The target was an Immunity protein 30 domain-containing protein from unclassified Cyanobacteriota, or possibly one domain of it.

Target sequence: MYGLIHFPESFDEKEQLQAFIDVAPKLIVRAPDWTKTLHYRILNDDPSRALYKELLHSSNSESRDVVYQLLKEIAANESPPLSLRAESVLTEDATRG

Starting 80-residue minibinder: MKKKKKLKTFREGFGKRFGLENEEAREFIKEVSKETGMSKLEVIKLQFLAMAEYGPDPDEITFEEFKKLVRKYLRKLKSQ

Folding the sequences together gives this model.
Amino acid sequence: MYGLIHFPESFDEKEQLQAFIDVAPKLIVRAPDWTKTLHYRILNDDPSRALYKELLHSSNSESRDVVYQLLKEIAANESPPLSLRAESVLTEDATRG
Amino acid sequence: MKKKKKLKTFREGFGKRFGLENEEAREFIKEVSKETGMSKLEVIKLQFLAMAEYGPDPDEITFEEFKKLVRKYLRKLKSQ
């Protein structure tokens, strides 16, 4: 049986998450509950969560600020493990220069 | 009969990494991209915006209904 693990699969997820970040300011205003639900799906999938954290670092400030605000709400209002996973995305990897 | 892999709802298309592993979802993105000249990224943005505009309940919308919403949103953009 074939394993179909291949490079294009990874690119597709990255593009979906980037698109999601790019439109997040409008999504949060127009569909706040759905936007939060999609964040739960990202947070509950370890590979997606790690990729999302990376993409947020390079995203425009408007999108990042909106998403960080939502993640702060999730971290404050939800139980572990979801609250801790939201915190992990918010936490900057500290490296001393 | 045995279970099938066909998408029935939008939620199933997003049930695993935003539907990256579903061939029907990928083919729809390619179809819209080819028809409009938009990049894959831009088509994916369009999908999110269409859902935000017309159908915010992903558990209740079928994949066929989702495709219609995306095309409805495209028509709205063209009509300016």
């Amino acid at each position: 049986m074939y394993g179909l693990i291949h490079f294009p699969e990874s690119f597709d997820e990255k593009e979906q998450l980037q698109a999601f970040i790019d439109v997040a300011p409008k999504l949060i205003v127009r569909a706040p509950d759905w936007t939060k639900t999609l964040h739960y799906r990202i947070l509950n999938d370890d590979p997606s969560r790690a990729l999302y954290k990376e993409l947020l670092h390079s995203s425009n400030s408007e999108s990042r600020d909106v998403v960080y605000q939502l993640l702060k709400e999730i971290a404050a209002n939800e139980s572990p493990p979801l609250s801790l996973r939201a915190e992990s995305v918010l936490t900057e990897d500290a490296t001393r220069g | 009969m045995k279970k099938k892999k066909k998408l029935k709802t939008f939620r199933e298309g997003f049930g695993k990494r935003f539907g990256l592993e579903n061939e029907e979802a990928r083919e729809f993105i390619k179809e819209v991209s080819k028809e409009t000249g938009m990049s894959k990224l831009e088509v994916i943005k369009l999908q999110f915006l269409a859902m935000a505009e017309y159908g915010p309940d992903p558990d209740e919308i079928t994949f066929e209904e989702f495709k219609k919403l995306v095309r409805k949103y495209l028509r709205k953009l063209k009509s300016q």

The site was a mostly helical face, where the target's Ala19, Phe20, Val23, Leu27, Trp34 and Leu38 formed a nonpolar surface bordered by charged residues such as Glu15, Asp22 and Arg30. The binder met it mainly through its first and third helices. All structures and outcomes here were computed, and none was measured at the bench. Each mutant was compared with the parent, the best design up to that point.

Changing Phe14 to Gln and Lys45 to Phe together made the modelled interface deteriorate sharply. No reliable binding pose emerged. Phe14, in the first helix, had only grazed the target's Arg41, whereas Lys45, in the third, had lain across the target's Ala19 and Val23 and formed a salt bridge with its Asp22. Losing that bridge was a plausible cause, though the mutations were not separated.

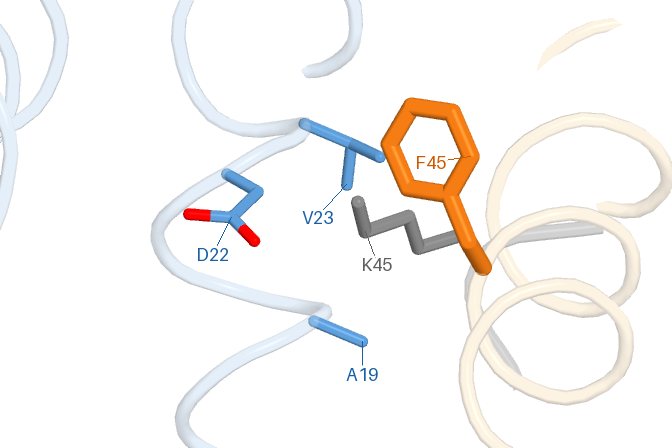
Lys45 to Phe near the target's Ala19, Asp22 and Val23, with the old side chain gray, the new one orange and target residues blue. In every panel, a dashed line is a polar contact in that particular model; a bond that most other predictions lack is treated as absent in the text.

Glu21 to Lys had an essentially neutral predicted effect, and the parent stayed. This loop residue went from having no stable contact to brushing the target's Glu9. Elsewhere, the binder's Leu20 gained a backbone hydrogen bond while its Lys40 and Phe48 lost contacts, changes that may have offset one another.

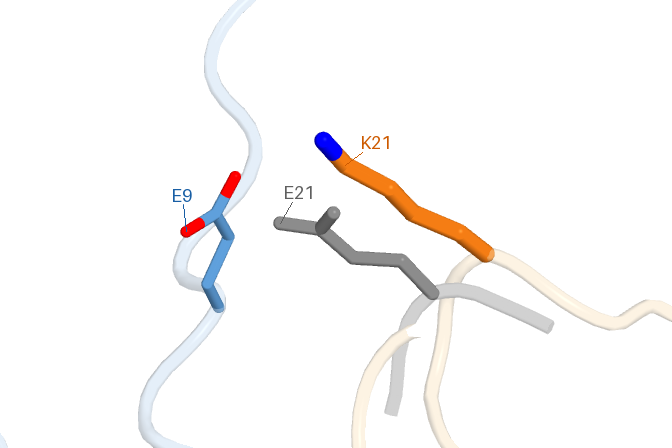
Glu21 to Lys, shown with the target's Glu9.

With Glu21 to Val, the modelled interface was about as good as before, and the mutation was not kept. Valine hardly reached the target's Asp12. Acidic, basic and nonpolar side chains had fared alike here, as expected at the fringe of an interface.

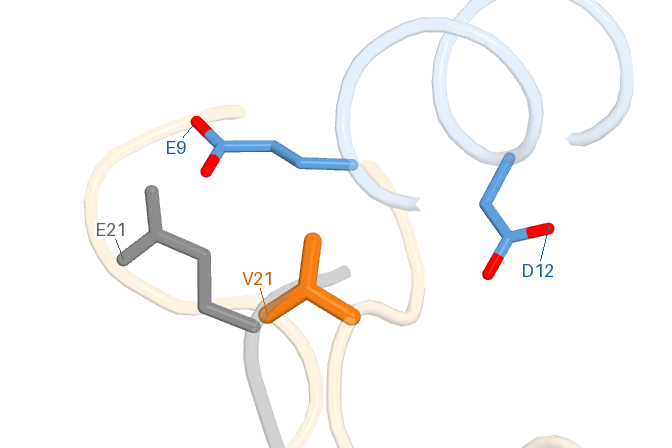
Glu21 to Val beside the target's Glu9 and Asp12.

For Phe10 to Ile with Arg11 to Lys, both in the first helix, the predicted effect was negative. Phe10 had rested against the target's Trp34 and Arg11 had skimmed its Arg41, but neither replacement held a contact. The lost aromatic packing seemed the likelier cause, although either mutation could have contributed.

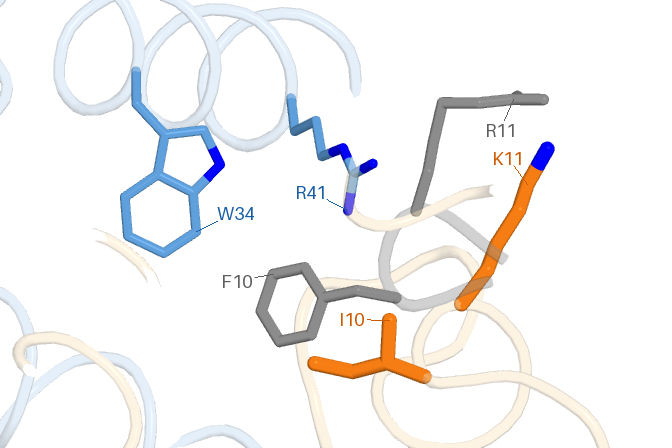
Phe10 to Ile and Arg11 to Lys, with the target's Trp34 and Arg41.

Phe18 to Gln left the quality of the modelled interface roughly unchanged, so the parent remained. The ring, in the first helix, had nestled among the target's Gln16, Leu17, Leu38 and Ile42, whereas glutamine found no lasting partner. The binder shifted its pose, and the contacts did not explain why the loss cost so little.

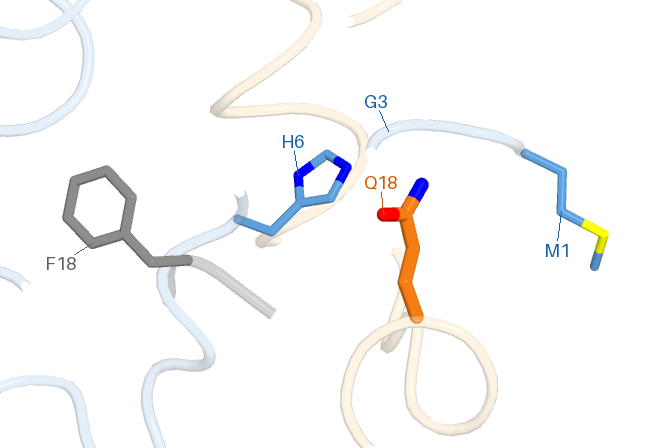
Phe18 to Gln, with the old binder laid onto the new pose and the target's Met1, Gly3 and His6 drawn.

The double mutant Leu41 to Asp and Leu49 to Asn had a strongly negative predicted effect. In the third helix, Leu41 had covered the target's Glu15, Gln18 and Ala19, and Leu49 its Val23 and Lys26. Aspartate put a negative charge beside that same Glu15, asparagine kept only a faint touch, and the binder's Lys40 lost its salt bridges. Repulsion and reduced nonpolar packing probably both played a part.

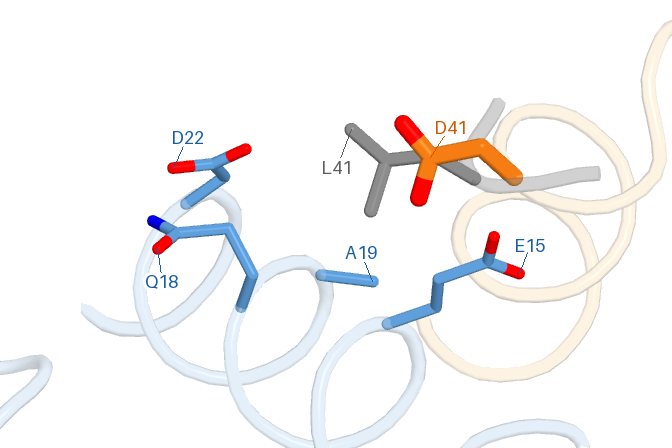
Leu41 to Asp among the target's Glu15, Gln18, Ala19 and Asp22.

Pro56 to Ala improved the modelled interface, and this mutant became the parent. The loop proline had made no regular contact, whereas alanine formed a backbone hydrogen bond to the target's Trp34. Removing proline frees a backbone NH and relaxes the chain's geometry, which may have let the loop settle. The pose also shifted. The binder's Lys8 and Leu20 gained backbone hydrogen bonds to the target's Arg41 and Asp12, respectively, while its Lys40 lost the salt bridge to that aspartate.

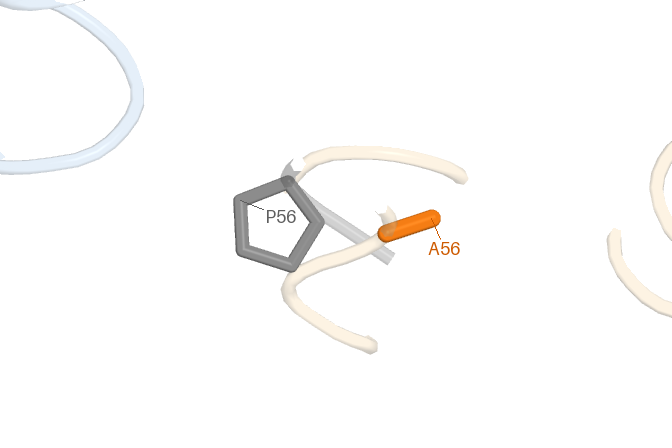
Pro56 to Ala, with the old binder laid onto the new pose and no target residue close enough to draw.

After Lys45 to Pro, the modelled interface deteriorated greatly. Proline still touched the target's Ala19 and Val23 but could not pair with its Asp22. It may also have distorted the third helix, since the binder's Leu41 came away from the target's Ala19.

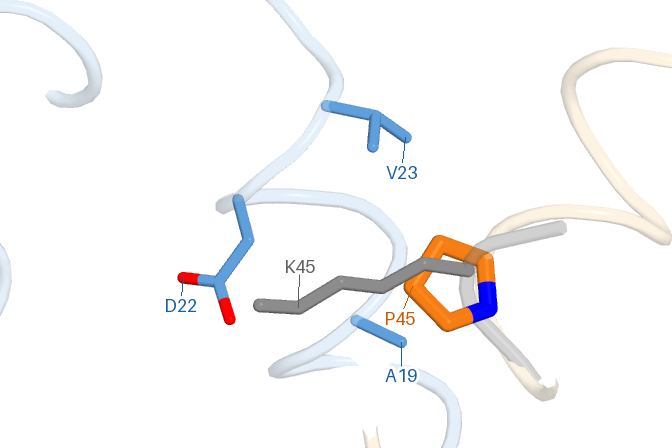
Lys45 to Pro opposite the target's Ala19, Asp22 and Val23.

The predicted effect of Lys45 to Leu was also strongly negative. Leucine suits a helix, yet no dependable pose was found, so the problem at this position seemed to go beyond proline's geometry. Every replacement had removed the positive charge, suggesting that the bridge to the target's Asp22 helped fix the binder in place.

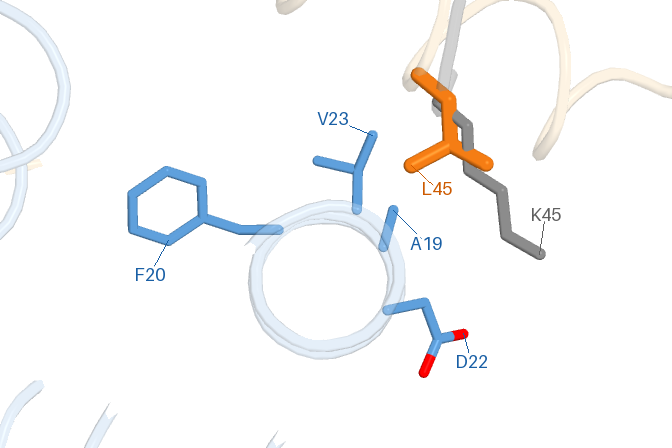
Lys45 to Leu with the target's Ala19, Phe20, Asp22 and Val23.

Leu49 to Phe caused the modelled interface to deteriorate. Both side chains lay against the target's Val23, Lys26 and Leu27, so the extra bulk reached nothing new. Farther away, the binder's Lys8 lost a backbone hydrogen bond and its Leu7 gained one. The ring may have fitted less comfortably, but the contacts offered no clear reason.

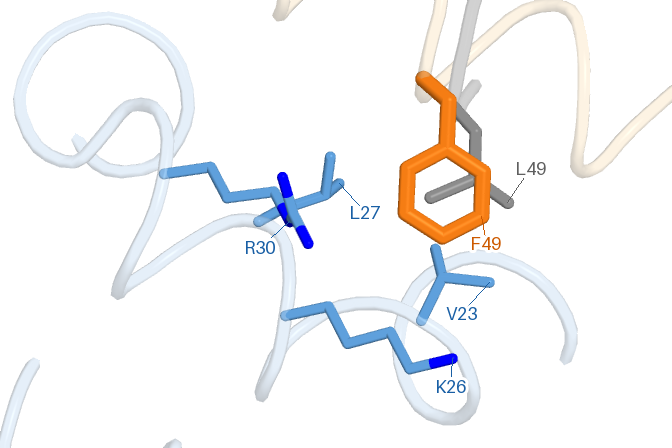
Leu49 to Phe against the target's Val23, Lys26, Leu27 and Arg30.

Phe14 to Asp had a negative predicted effect. In this parent, Phe14 sat on the target's Trp34 and Leu38, a surface poorly suited to a small charged group. Aspartate merely grazed the target's Tyr2, the pose moved, and the binder's Lys8, Thr9 and Phe10 lost contacts around the target's Arg41 and Asp45.

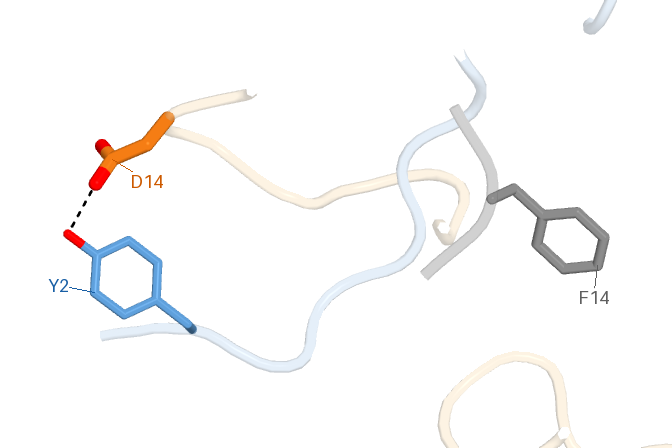
Phe14 to Asp near the target's Tyr2, with the old binder laid onto the new pose.

Phe10 to Trp made no appreciable difference to the prediction and was not adopted. By now Phe10 occupied the patch formed by the target's Gln16, Leu17, Leu38, Arg41 and Ile42. Tryptophan kept these contacts, reached the target's Glu13 and Ser48, and added hydrogen bonds to its Gln16 and the backbone of its Arg41. Phenylalanine apparently already supplied what the patch needed.

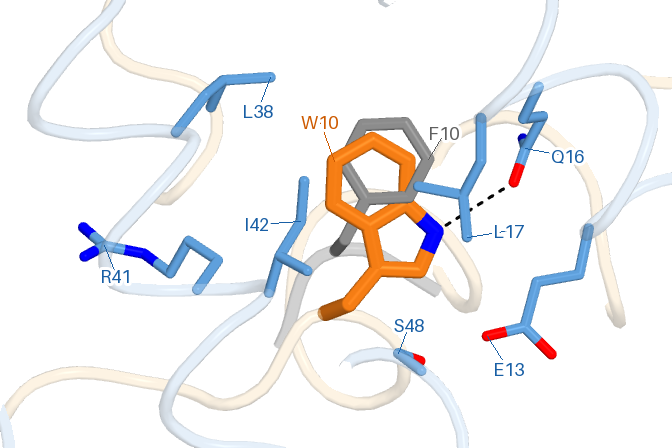
Phe10 to Trp amid the target's Glu13, Gln16, Leu17, Leu38, Arg41, Ile42 and Ser48.

For Lys78 to Arg, the predicted effect was negligible, and the parent was retained. Neither side chain engaged the target from this spot in the fourth helix, and the swap preserved the charge.

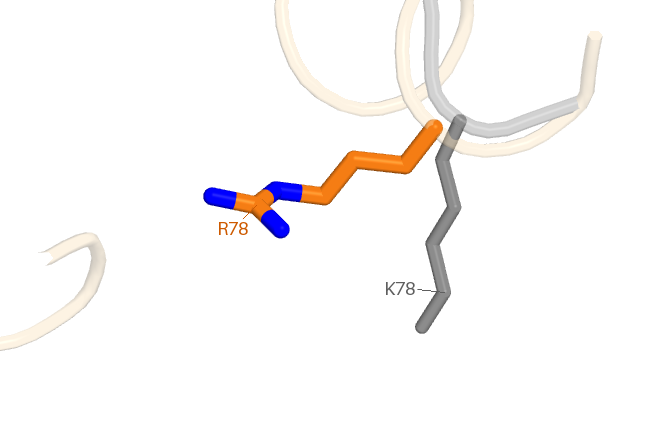
Lys78 to Arg, with no target residue near enough to show.

With Asp57 to Asn and Phe66 to Leu, the modelled interface improved, and both were carried forward. Loop residue 57 gave up a salt bridge with the target's Arg41 for a light touch on its Trp34, while residue 66, in the fourth helix, had no stable target contact in either form. The binder's Phe48 moved off the target's Gln16 and Leu38 and onto its Val23 and Leu27. This reseating may have outweighed the lost bridge, but neither mutation could be credited alone.

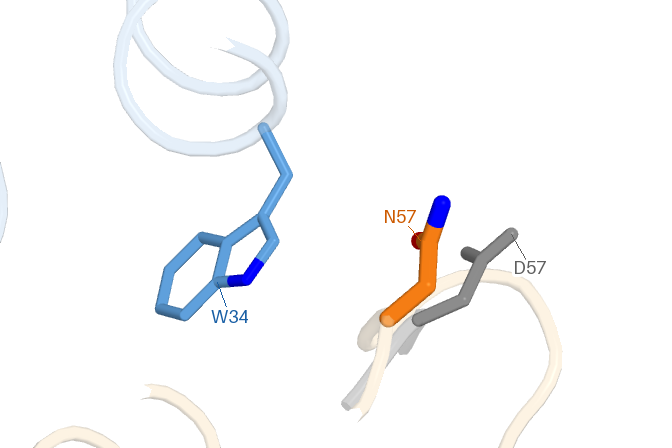
Asp57 to Asn beside the target's Trp34, with the old binder laid onto the new pose.

Leu7 to Phe together with Phe14 to Tyr had a positive predicted effect, giving a new parent. In the N-terminal loop, Leu7 had leaned on the target's Tyr40 and Asn44. Phenylalanine instead lay against the target's Arg41, whose flat charged group suits an aromatic neighbor, and made a backbone hydrogen bond to it. Tyr14 kept the contact that Phe14 now had with the target's Gln16, and the binder's Lys8 gained a backbone hydrogen bond to the target's Asn44. The visible changes centered on the loop, though the mutations were only tested as a pair.

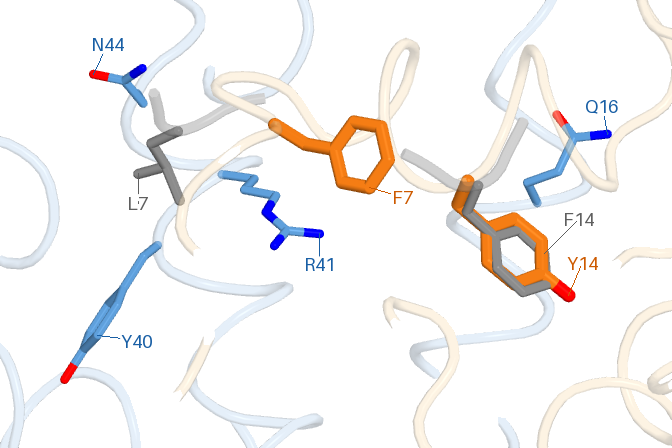
Leu7 to Phe and Phe14 to Tyr, with the target's Gln16, Tyr40, Arg41 and Asn44.

Combining Phe10 to Lys with Glu53 to Arg made the modelled interface deteriorate severely. Phe10 had filled the patch around the target's Leu17, Leu38 and Ile42, and Glu53, in the third helix, had formed a salt bridge with the target's Arg30. Neither new residue held a contact, the pose shifted, and the binder's Phe7 and Lys8 lost their hydrogen bonds. Charging a nonpolar anchor and reversing the charge opposite an arginine were both plausible causes.

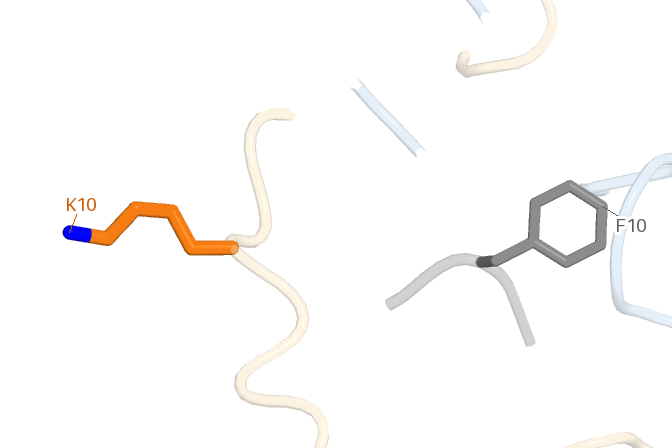
Phe10 to Lys, with the old binder laid onto the new pose and no target residue within drawing range.

Gly19 to Ser had a large negative predicted effect. Glycine had only brushed the target's Gln16, and serine added just a faint touch on its Asp12. Despite gains elsewhere, the binder's Phe7, Leu20 and Phe48 lost packing on the target's Arg41, Glu15 and Val23, respectively. The loop may have needed a backbone shape that glycine adopts more easily.

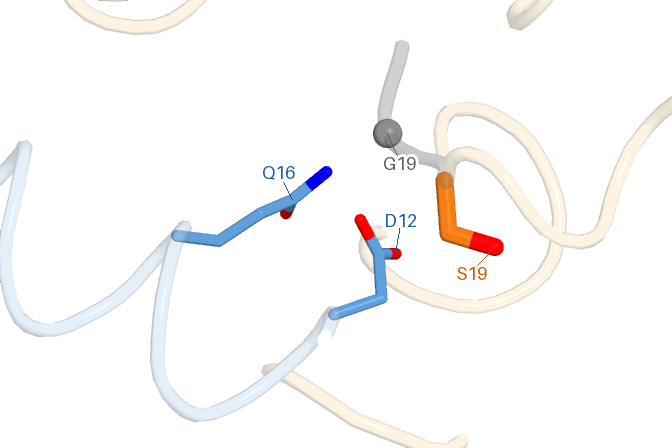
Gly19 to Ser next to the target's Asp12 and Gln16.

In the mutant pairing Lys3 to Leu with Glu53 to Gln, the modelled interface deteriorated steeply. Residue 3, in the N-terminal loop, had no stable contact before or after. Glutamine resembles glutamate in size but lacks its charge, and the salt bridge to the target's Arg30 dwindled to a glancing touch. This pointed to the charge at position 53, without excluding a role for position 3.

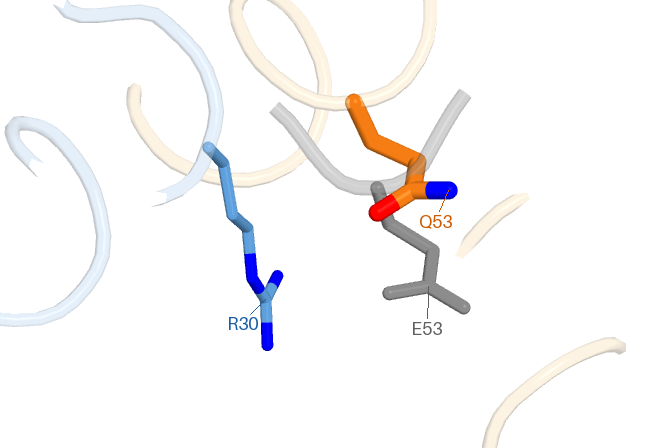
Glu53 to Gln facing the target's Arg30.

The best design overall carried Leu7 to Phe, Phe14 to Tyr, Pro56 to Ala, Asp57 to Asn and Phe66 to Leu. Its modelled interface was far better than that of the starting design and was predicted with confidence.

Final sequence: MKKKKKFKTFREGYGKRFGLENEEAREFIKEVSKETGMSKLEVIKLQFLAMAEYGANPDEITFEELKKLVRKYLRKLKSQ

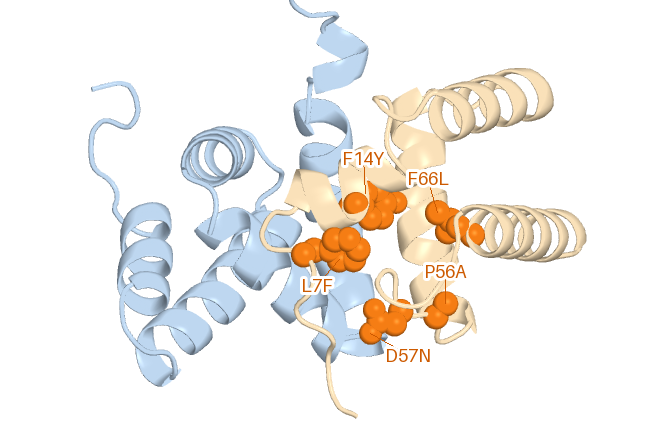
The whole final complex, with the target pale blue, the binder pale orange and side chains that differ from the start as orange spheres.

For this target, the predictions favored a nonpolar third helix on the binder, with Leu41, Ile44, Phe48, Leu49 and Met51 covering the surface from the target's Ala19 through Val23 to Trp34. They favored complementary charges along its edge, namely the binder's Lys45 opposite the target's Asp22 and, less directly tested, its Glu53 opposite the target's Arg30. The binder's Asp59 also paired with the target's Arg41, although that position was never varied.

Aromatic side chains were favored at binder positions 10 and 14, with Phe or Trp at 10 filling the patch around the target's Leu17, Leu38 and Ile42. The preferred loops had Phe7 and Lys8 making backbone hydrogen bonds to the target's Arg41 and Asn44, Ala56 making one to its Trp34, and glycine at position 19. Binder positions 21 and 78 tolerated the changes tried. The predictions argued against uncharged residues at 45, a bulky ring at 49, proline at 56 and aspartate at 14. Paired mutations also warned against lysine at 10, losing the acid at 53, and small polar residues at 41 and 49, particularly an acid beside the target's Glu15.